The target was a HIT domain-containing protein: MNAADCLFCKIVVREIPAQIVYEDDNVLAFLDINPINPGHTLVIPKKHSKDIFEIDYAEWTAVMRAARVIAHALETALKTDGINLGMNNRAGAGQVVFHAHVHVIPRFEGDPHKLWRGKPYAEGEFAATGDKIRAALNK

The starting binder was a nanobody, numbered sequentially along its chain: EVQLVESGGGLVQPGRSLTLSCAASGFTISNRNMGWYRQAPGKQRELVAAIIYNFAQYADSVKGRFTISRDNAKNSIYLQMNSLRPEDTALYYCAAIGGFGRLEYWGQGTQVTVSS

Predicted complex (target, then binder):
């Protein structure tokens, strides 16, 4: 465990304060202090892992179970119009703190936030991409 | 107008030091998450160092060599770069880090070149 170097590990052990909203044996959830919207919550495993590639199955399952509980609580408490679940894995996806964390982000009618823009596949690439993914999953 | 202006880059020999500066205008940095990023030619942009609630965080490749700091009176952040290596050659920019890891503002960058 890399608690000495990790901000979120320090939050787990209460060395750094946070607005904690949920805790069980495996999971801690607390408010993001630079929220997208009010109630933006981070759900983390207590056991340190960097991202979705390192977190083991038991911690991953516990985190996602808690994220669902948090989403229901946010809807009740803040009368949200929607919820985004998101996770940034590695710096290329915008990860800044290298302790796995799932974002539960309240959305409200008229908020100014835009989702990613998409584009269609080039001819032949839709099926080809599917083939590559299936091949990787069979290994 | 919001601006982040980097300075202090240059050409240096391996093993030497540089200090980068980033001056912010149009907003106050004292209550924001701030970071230094770099991008080498042909590579993806990477986080080098960040200050999250006065807690400094570093990429593994620079731990022990680089130090990020903040001066609220000058509305500026700094990157002290020691024991520079050729692999540190990149365009360095500072950024204000928003929710969900979004970069809210960033500068044009300052070039650091480490070469014999």
């Amino acid at each position: 465990m890399n608690a000495a170097d990790c901000l979120f590990c320090k939050i787990v052990v209460r060395e750094i304060p946070a607005q904690i909203v949920y805790e069980d044996d495996n999971v801690l959830a607390f408010l993001d202090i630079n929220p997208i919207n009010p109630g933006h919550t981070l759900v983390i495993p207590k056991k340190h892992s960097k991202d979705i590639f390192e977190i083991d199955y038991a911690e991953w399952t516990a985190v996602m179970r808690a994220a669902r509980v948090i989403a229901h609580a946010l809807e009740t408490a803040l009368k949200t119009d929607g919820i985004n679940l998101g996770m940034n894995n590695r710096a290329g996806a915008g990860q800044v703190v290298f302790h796995a964390h799932v974002h539960v982000i309240p959305r409200f009618e008229g908020d100014p936030h835009k989702l990613w823009r998409g584009k269609p596949y080039a001819e032949g690439e839709f099926a080809a991409t599917g083939d590559k993914i299936r091949a990787a999953l069979n290994k | 107008e919001v601006q982040l202006v980097e300075s202090g880059g240059g050409l240096v020999q391996p093993g030497r030091s540089l200090t980068l500066s980033c001056a912010a205008s149009g907003f106050t940095i004292s209550n924001r998450n701030m970071g230094w990023y770099r991008q080498a030619p042909g590579k993806q942009r990477e986080l080098v160092a960040a200050i999250i609630y006065n807690f400094a965080q570093y990429a593994d490749s620079v731990k022990g060599r680089f130090t990020i700091s903040r001066d609220n009176a000058k509305n500026s952040i700094y990157l002290q770069m020691n024991s520079l290596r050729p692999e540190d050659t990149a365009l360095y920019y500072c950024a204000a880090i928003g929710g969900f890891g979004r970069l809210e503002y960033w500068g044009q960058g300052t070039q650091v070149t480490v070469s014999s």

Nothing was measured in the laboratory, and all structures and effects were computational predictions.

The first candidate carried Y53L in the binder's CDR2, where the tyrosine had packed against target I33. Introduced into the starting design, the edit produced no net change in predicted binding. Leucine kept the I33 contact, suggesting that it did not require an aromatic ring. The starting design remained the incumbent.

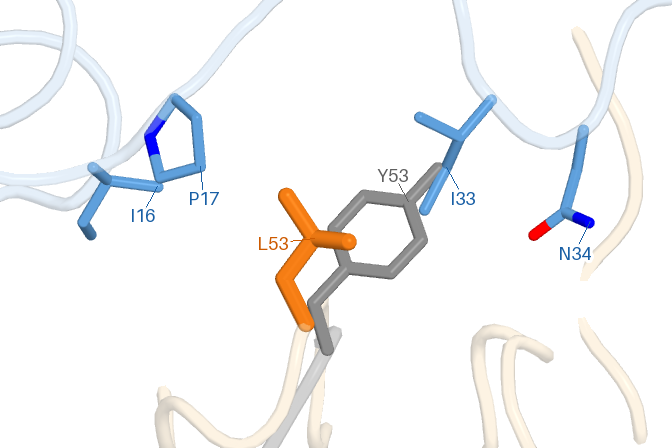
Y53L is shown near target I16, P17, I33 and N34, with the old side chain gray, the new one orange and target residues blue. Only one of the repeated predictions is pictured each time, with dashes for its possible hydrogen bonds; some don't hold up in repeat predictions, and the text doesn't count them.

The second candidate combined Y53T with F100I and G101R in CDR3. Binder Y53 had touched target I33, and G101 had grazed target N88, G94 and V96. F100 had nestled among target I36, G86, N88, H103, I105 and W116, its backbone hydrogen-bonded to N88. The prediction classed this candidate as strongly affinity-reducing. No reliable pose emerged, although losing the well-surrounded phenyl ring was a plausible cause.

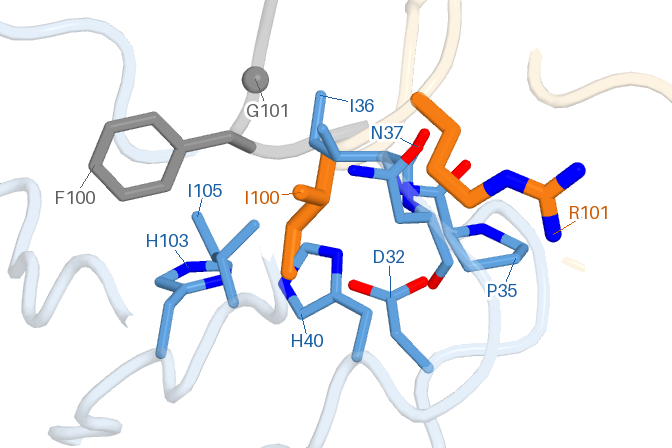
F100I and G101R are overlaid on the earlier design's pose near target D32, I36, H40, H103 and I105.

The third candidate paired N33Y, at a CDR1 residue that had brushed target N34, with Y53F beside target I33 and F100N in the pocket around target I36 and I105. The computed verdict for binding was impairment. The binder could not be placed with confidence. A small polar amide probably suited the pocket poorly, but its effect was not isolated.

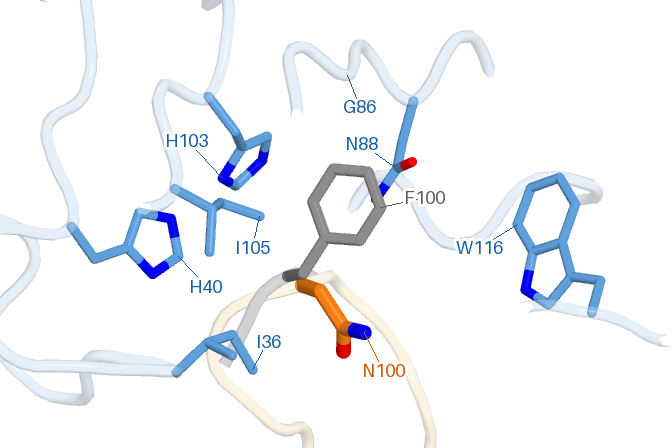
F100N is shown among target I36, G86, N88, H103, I105 and W116.

The fourth candidate introduced Y53R, I97L and G99S. Binder Y53 had rested on target I33 and I97 on target V96, while G99 had just reached target N34 and I36. This variant was predicted to engage the target more strongly than the incumbent did, and replaced it. R53 kept I33, added target L7 and hydrogen-bonded to the backbone of target P17. In CDR3, S99 hydrogen-bonded to target D32, while L97 touched V96 only lightly. The new polar contacts were a likely source of the gain, though no single edit could be credited.

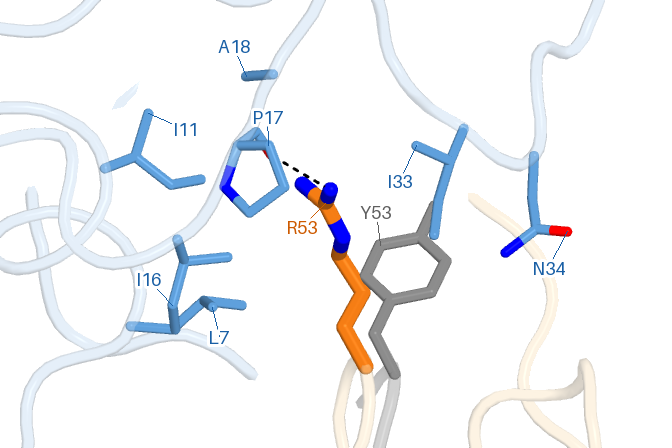
Y53R is shown with target L7, I16, P17 and I33.

The fifth candidate placed charges in CDR3 through L97E and G101K. The leucine had lightly contacted target V96, and the glycine target N88 and G94. The variant bound worse in the prediction, and its pose shifted. E97 lay against V96, while K101 formed a salt bridge with target D32, hydrogen-bonded with target N34 and N88, and lay along target I36, H40 and H103. Binder N33 and Y37 also gained contacts, but R53 lost its bond to target P17, framework D60 its salt bridge to target K50, and framework L47 its contact with V96. These losses, together with a carboxylate against a hydrophobic side chain, may have outweighed the additions.

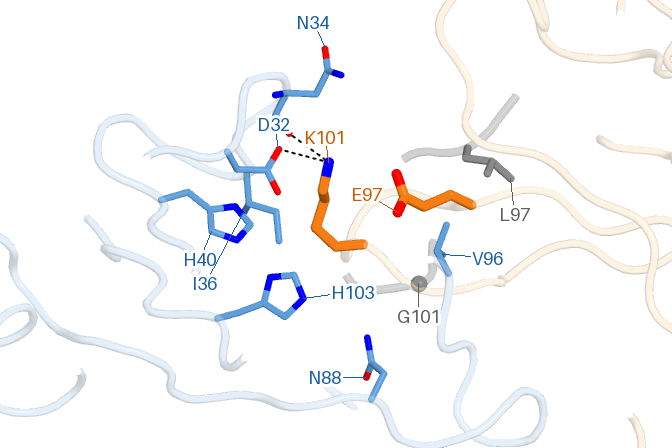
G101K and L97E are shown with target D32, N34, H40, N88 and V96.

The sixth candidate carried A50M, F55H and F100Y. In CDR2, A50 had made no lasting contact and F55 had covered target D5, C6, L7 and K10. F100 had occupied its pocket, which in this incumbent included target M87. The variant appeared, by computation, to bind far less strongly than the incumbent. Its pose was uncertain. The tyrosine hydroxyl might have crowded the pocket, but either CDR2 edit could also have contributed.

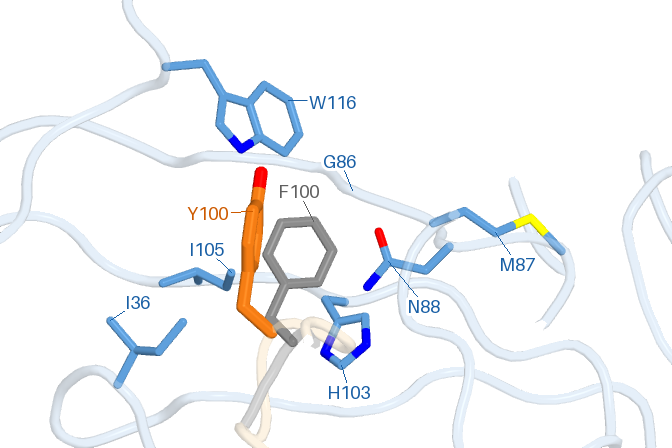
F100Y is shown among target I36, G86, M87, N88, H103 and I105.

The seventh candidate carried only F100V, replacing the ring that had contacted target I36, G86, M87, N88, H103 and I105. Introduced into the incumbent, it produced a large loss in predicted binding and left no dependable pose. Hydrophobicity alone seemed insufficient here, presumably because a short, branched side chain could not span the surface that phenylalanine covered.

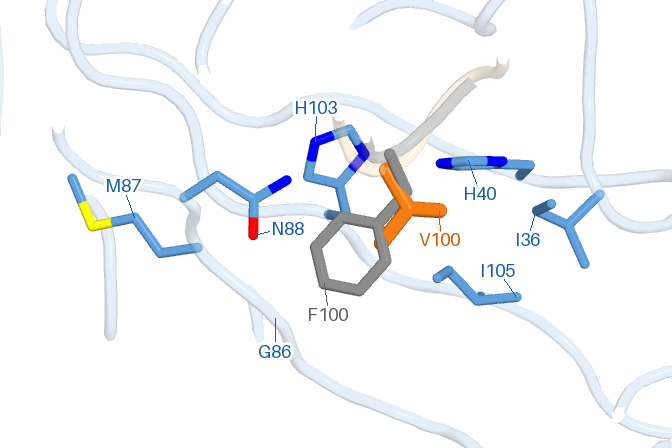
F100V is shown among target I36, H40, G86, N88, H103 and I105.

The eighth candidate combined F55I and A59I in CDR2. F55 had lain across target D5, C6, L7 and K10, whereas A59 had no consistent partner. The pair was classed as affinity-enhancing in the prediction, and this candidate became the incumbent. I55 retained the helix residues L7 and K10 and exchanged D5 and C6 for target I16. I59 skimmed target A91 and F98, and binder L47 gained packing against A91. Closer hydrophobic fit at either site could have explained the gain.

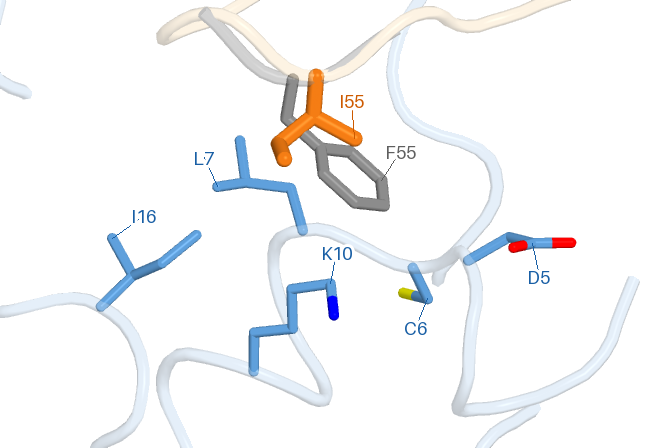
F55I is shown with target D5, C6, L7, K10 and I16.

The ninth candidate introduced R53I, I59N and F100L. R53 had contacted target L7, I33 and the P17 backbone, I59 had skimmed target A91 and F98, and F100 had filled its pocket. The computed verdict for binding was severe impairment. No trustworthy pose was available to divide the blame, but the result agreed with the other replacements of F100.

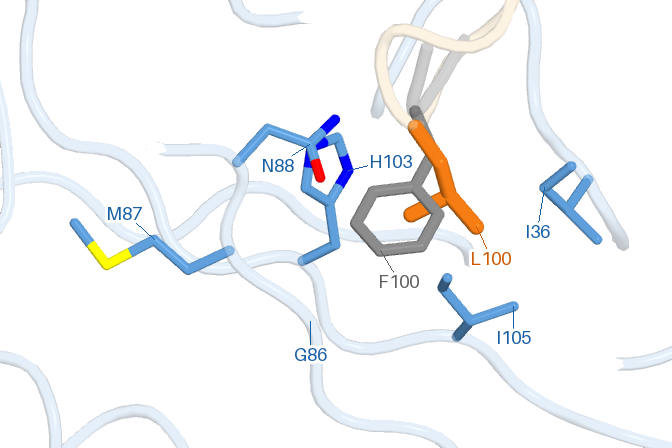
F100L is shown among target I36, G86, M87, N88, H103 and I105.

The tenth candidate carried R53K, Y58K and R102N. R53 had bonded to target P17 while lying on L7 and I33. Y58 had made slight contact with target F98, and R102 with target I36 and H113. As modelled, the variant engaged the target far less strongly than the incumbent did. K53 preserved the packing but not the hydrogen bond, and neither K58 nor N102 held a contact. Binder L47 lost target A91, and S99 switched from target D32 to the N34 backbone. Positive charge at position 53 apparently did not reproduce arginine's bonding geometry, though the other edits may have mattered as much.

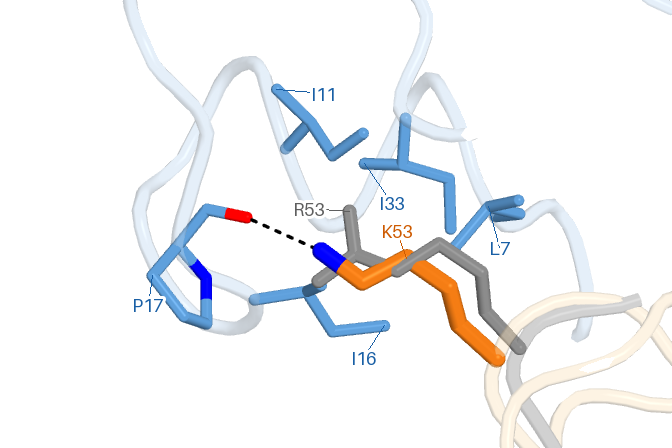
R53K is shown with target L7, I11, I16, P17 and I33.

The eleventh candidate combined the reversion I55F, facing target L7, K10 and I16, with E104Q at a CDR3 position lacking stable contacts. The variant was predicted to bind worse. F55 touched the same residues and Q104 remained free of the target, so the contacts did not explain the decline.

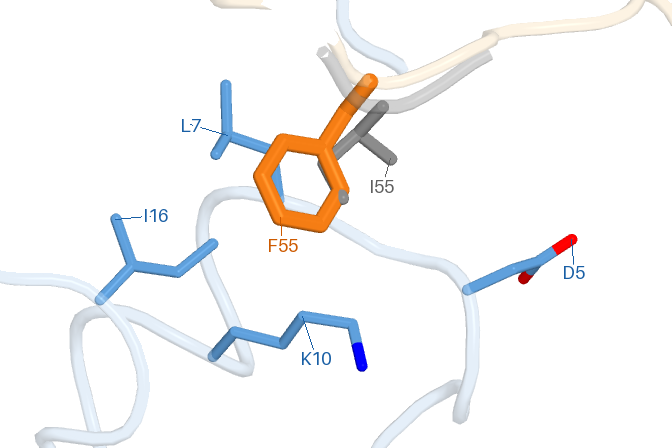
I55F is shown with target D5, L7, K10 and I16.

The twelfth candidate carried R53G, I55F and Q57M. R53 had engaged target L7, P17 and I33, and I55 target L7, K10 and I16. Q57 had loosely bordered target D5, L7, V96, V97 and F98. In the prediction, this variant seemed to bind less strongly than the incumbent. G53 scarcely reached I33, and F55 kept the same partners. M57 packed against target M1, V96 and V97, but binder L47 lost target A91, V96 and F98. The methionine contacts probably did not compensate for those given up at positions 47 and 53.

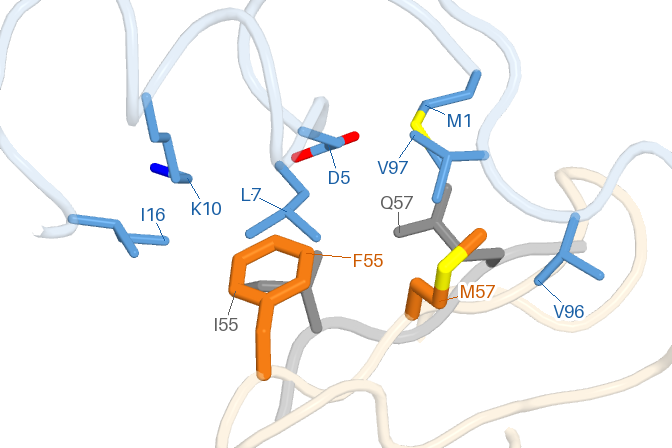
I55F and Q57M are shown with target M1, L7, K10, I16, V96 and V97.

The thirteenth candidate carried Q57N alone, shortening the CDR2 amide that had bordered target D5, L7 and V96 through F98. The edit produced a gain in predicted binding and was carried forward into the new incumbent. N57 packed against target V96 and F98. Removing one methylene apparently let the side chain settle against this loop, turning glancing contacts into firmer ones.

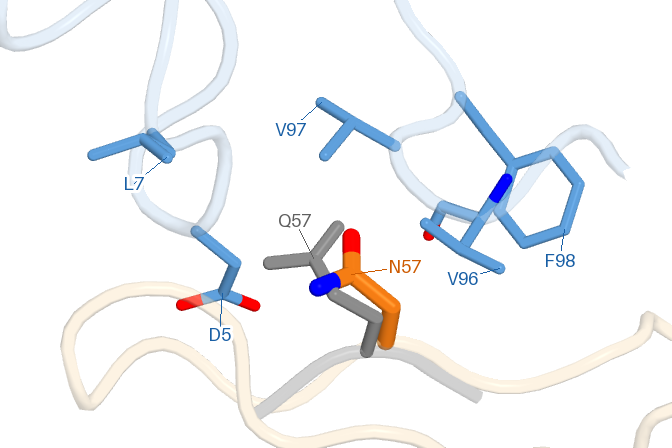
Q57N is shown with target D5, L7, V96, V97 and F98.

The fourteenth candidate combined R53T and S99K. The arginine had contacted target L7, P17 and I33, and the serine had hydrogen-bonded to target D32. The computed classification was strongly affinity-reducing. T53 retained only L7. K99 formed a salt bridge with D32, bonded to the target N34 backbone and packed against target N34, I36 and H40. However, binder F100 lost target M87 and its backbone bond to target N88. The long lysine may have disturbed its neighbor while threonine weakened the CDR2 contacts.

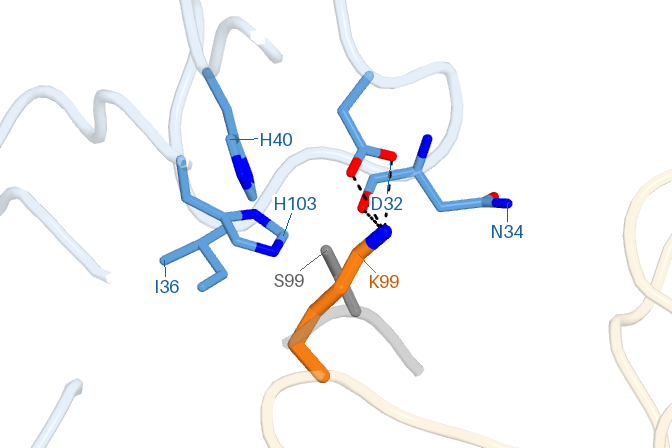
S99K is shown with target D32, N34, I36, H40 and H103.

The fifteenth candidate introduced I52W and S99F. In CDR2, I52 had sat against target L7, V96 and V97, while S99 had bonded to target D32. The predicted verdict for binding was a large impairment, and the pose could not be established. Either aromatic side chain may have been too bulky, and phenylalanine lacked the hydroxyl that had reached D32.

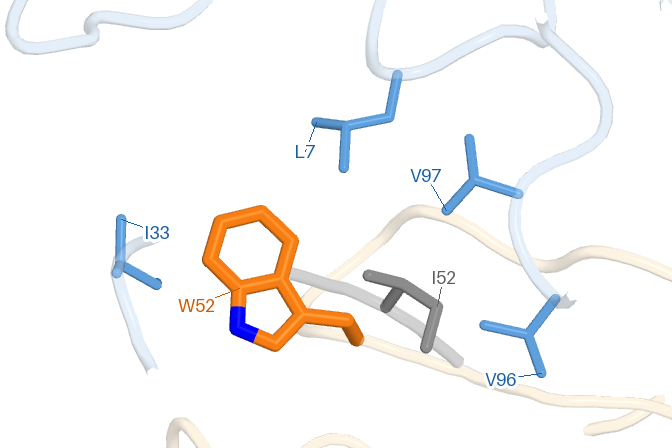
I52W is overlaid on the earlier design's pose near target L7, I33, V96 and V97.

The best design overall was the thirteenth candidate, which carried Y53R, F55I, Q57N, A59I, I97L and G99S. It had a confidently modelled interface and was predicted to bind far better than the starting nanobody.

Its sequence was: EVQLVESGGGLVQPGRSLTLSCAASGFTISNRNMGWYRQAPGKQRELVAAIIRNIANYIDSVKGRFTISRDNAKNSIYLQMNSLRPEDTALYYCAALGSFGRLEYWGQGTQVTVSS

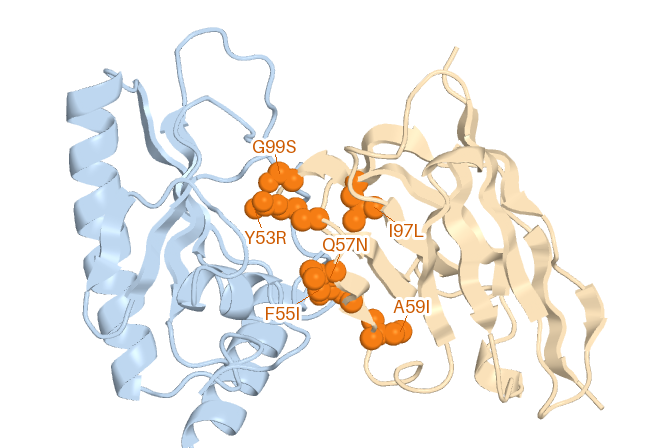
The whole final complex is shown with the target pale blue, the binder pale orange and side chains that differ from the start as orange spheres.

The predictions favored a phenylalanine at binder position 100, seated among target I36, G86, M87, N88, H103 and I105. Every candidate that replaced it fared worse, although only valine was tested alone. They also favored a compact asparagine at 57 against target V96 and F98, the only gain traced to a single edit. Support for arginine at 53, reaching the target P17 backbone, and a small hydrogen-bond donor at 99, facing target D32, came from combined edits, as did support for isoleucine at 55 against target L7, K10 and I16. Aliphatic binder residues L47, I52 and L97 surrounded target V96, and binder D60 paired with target K50.

The predictions disfavored combinations that removed R53, put bulky aromatics at binder positions 52 and 99, or placed long cationic side chains at 99 or 101. A new salt bridge to target D32 did not improve predicted binding when established contacts were lost alongside it.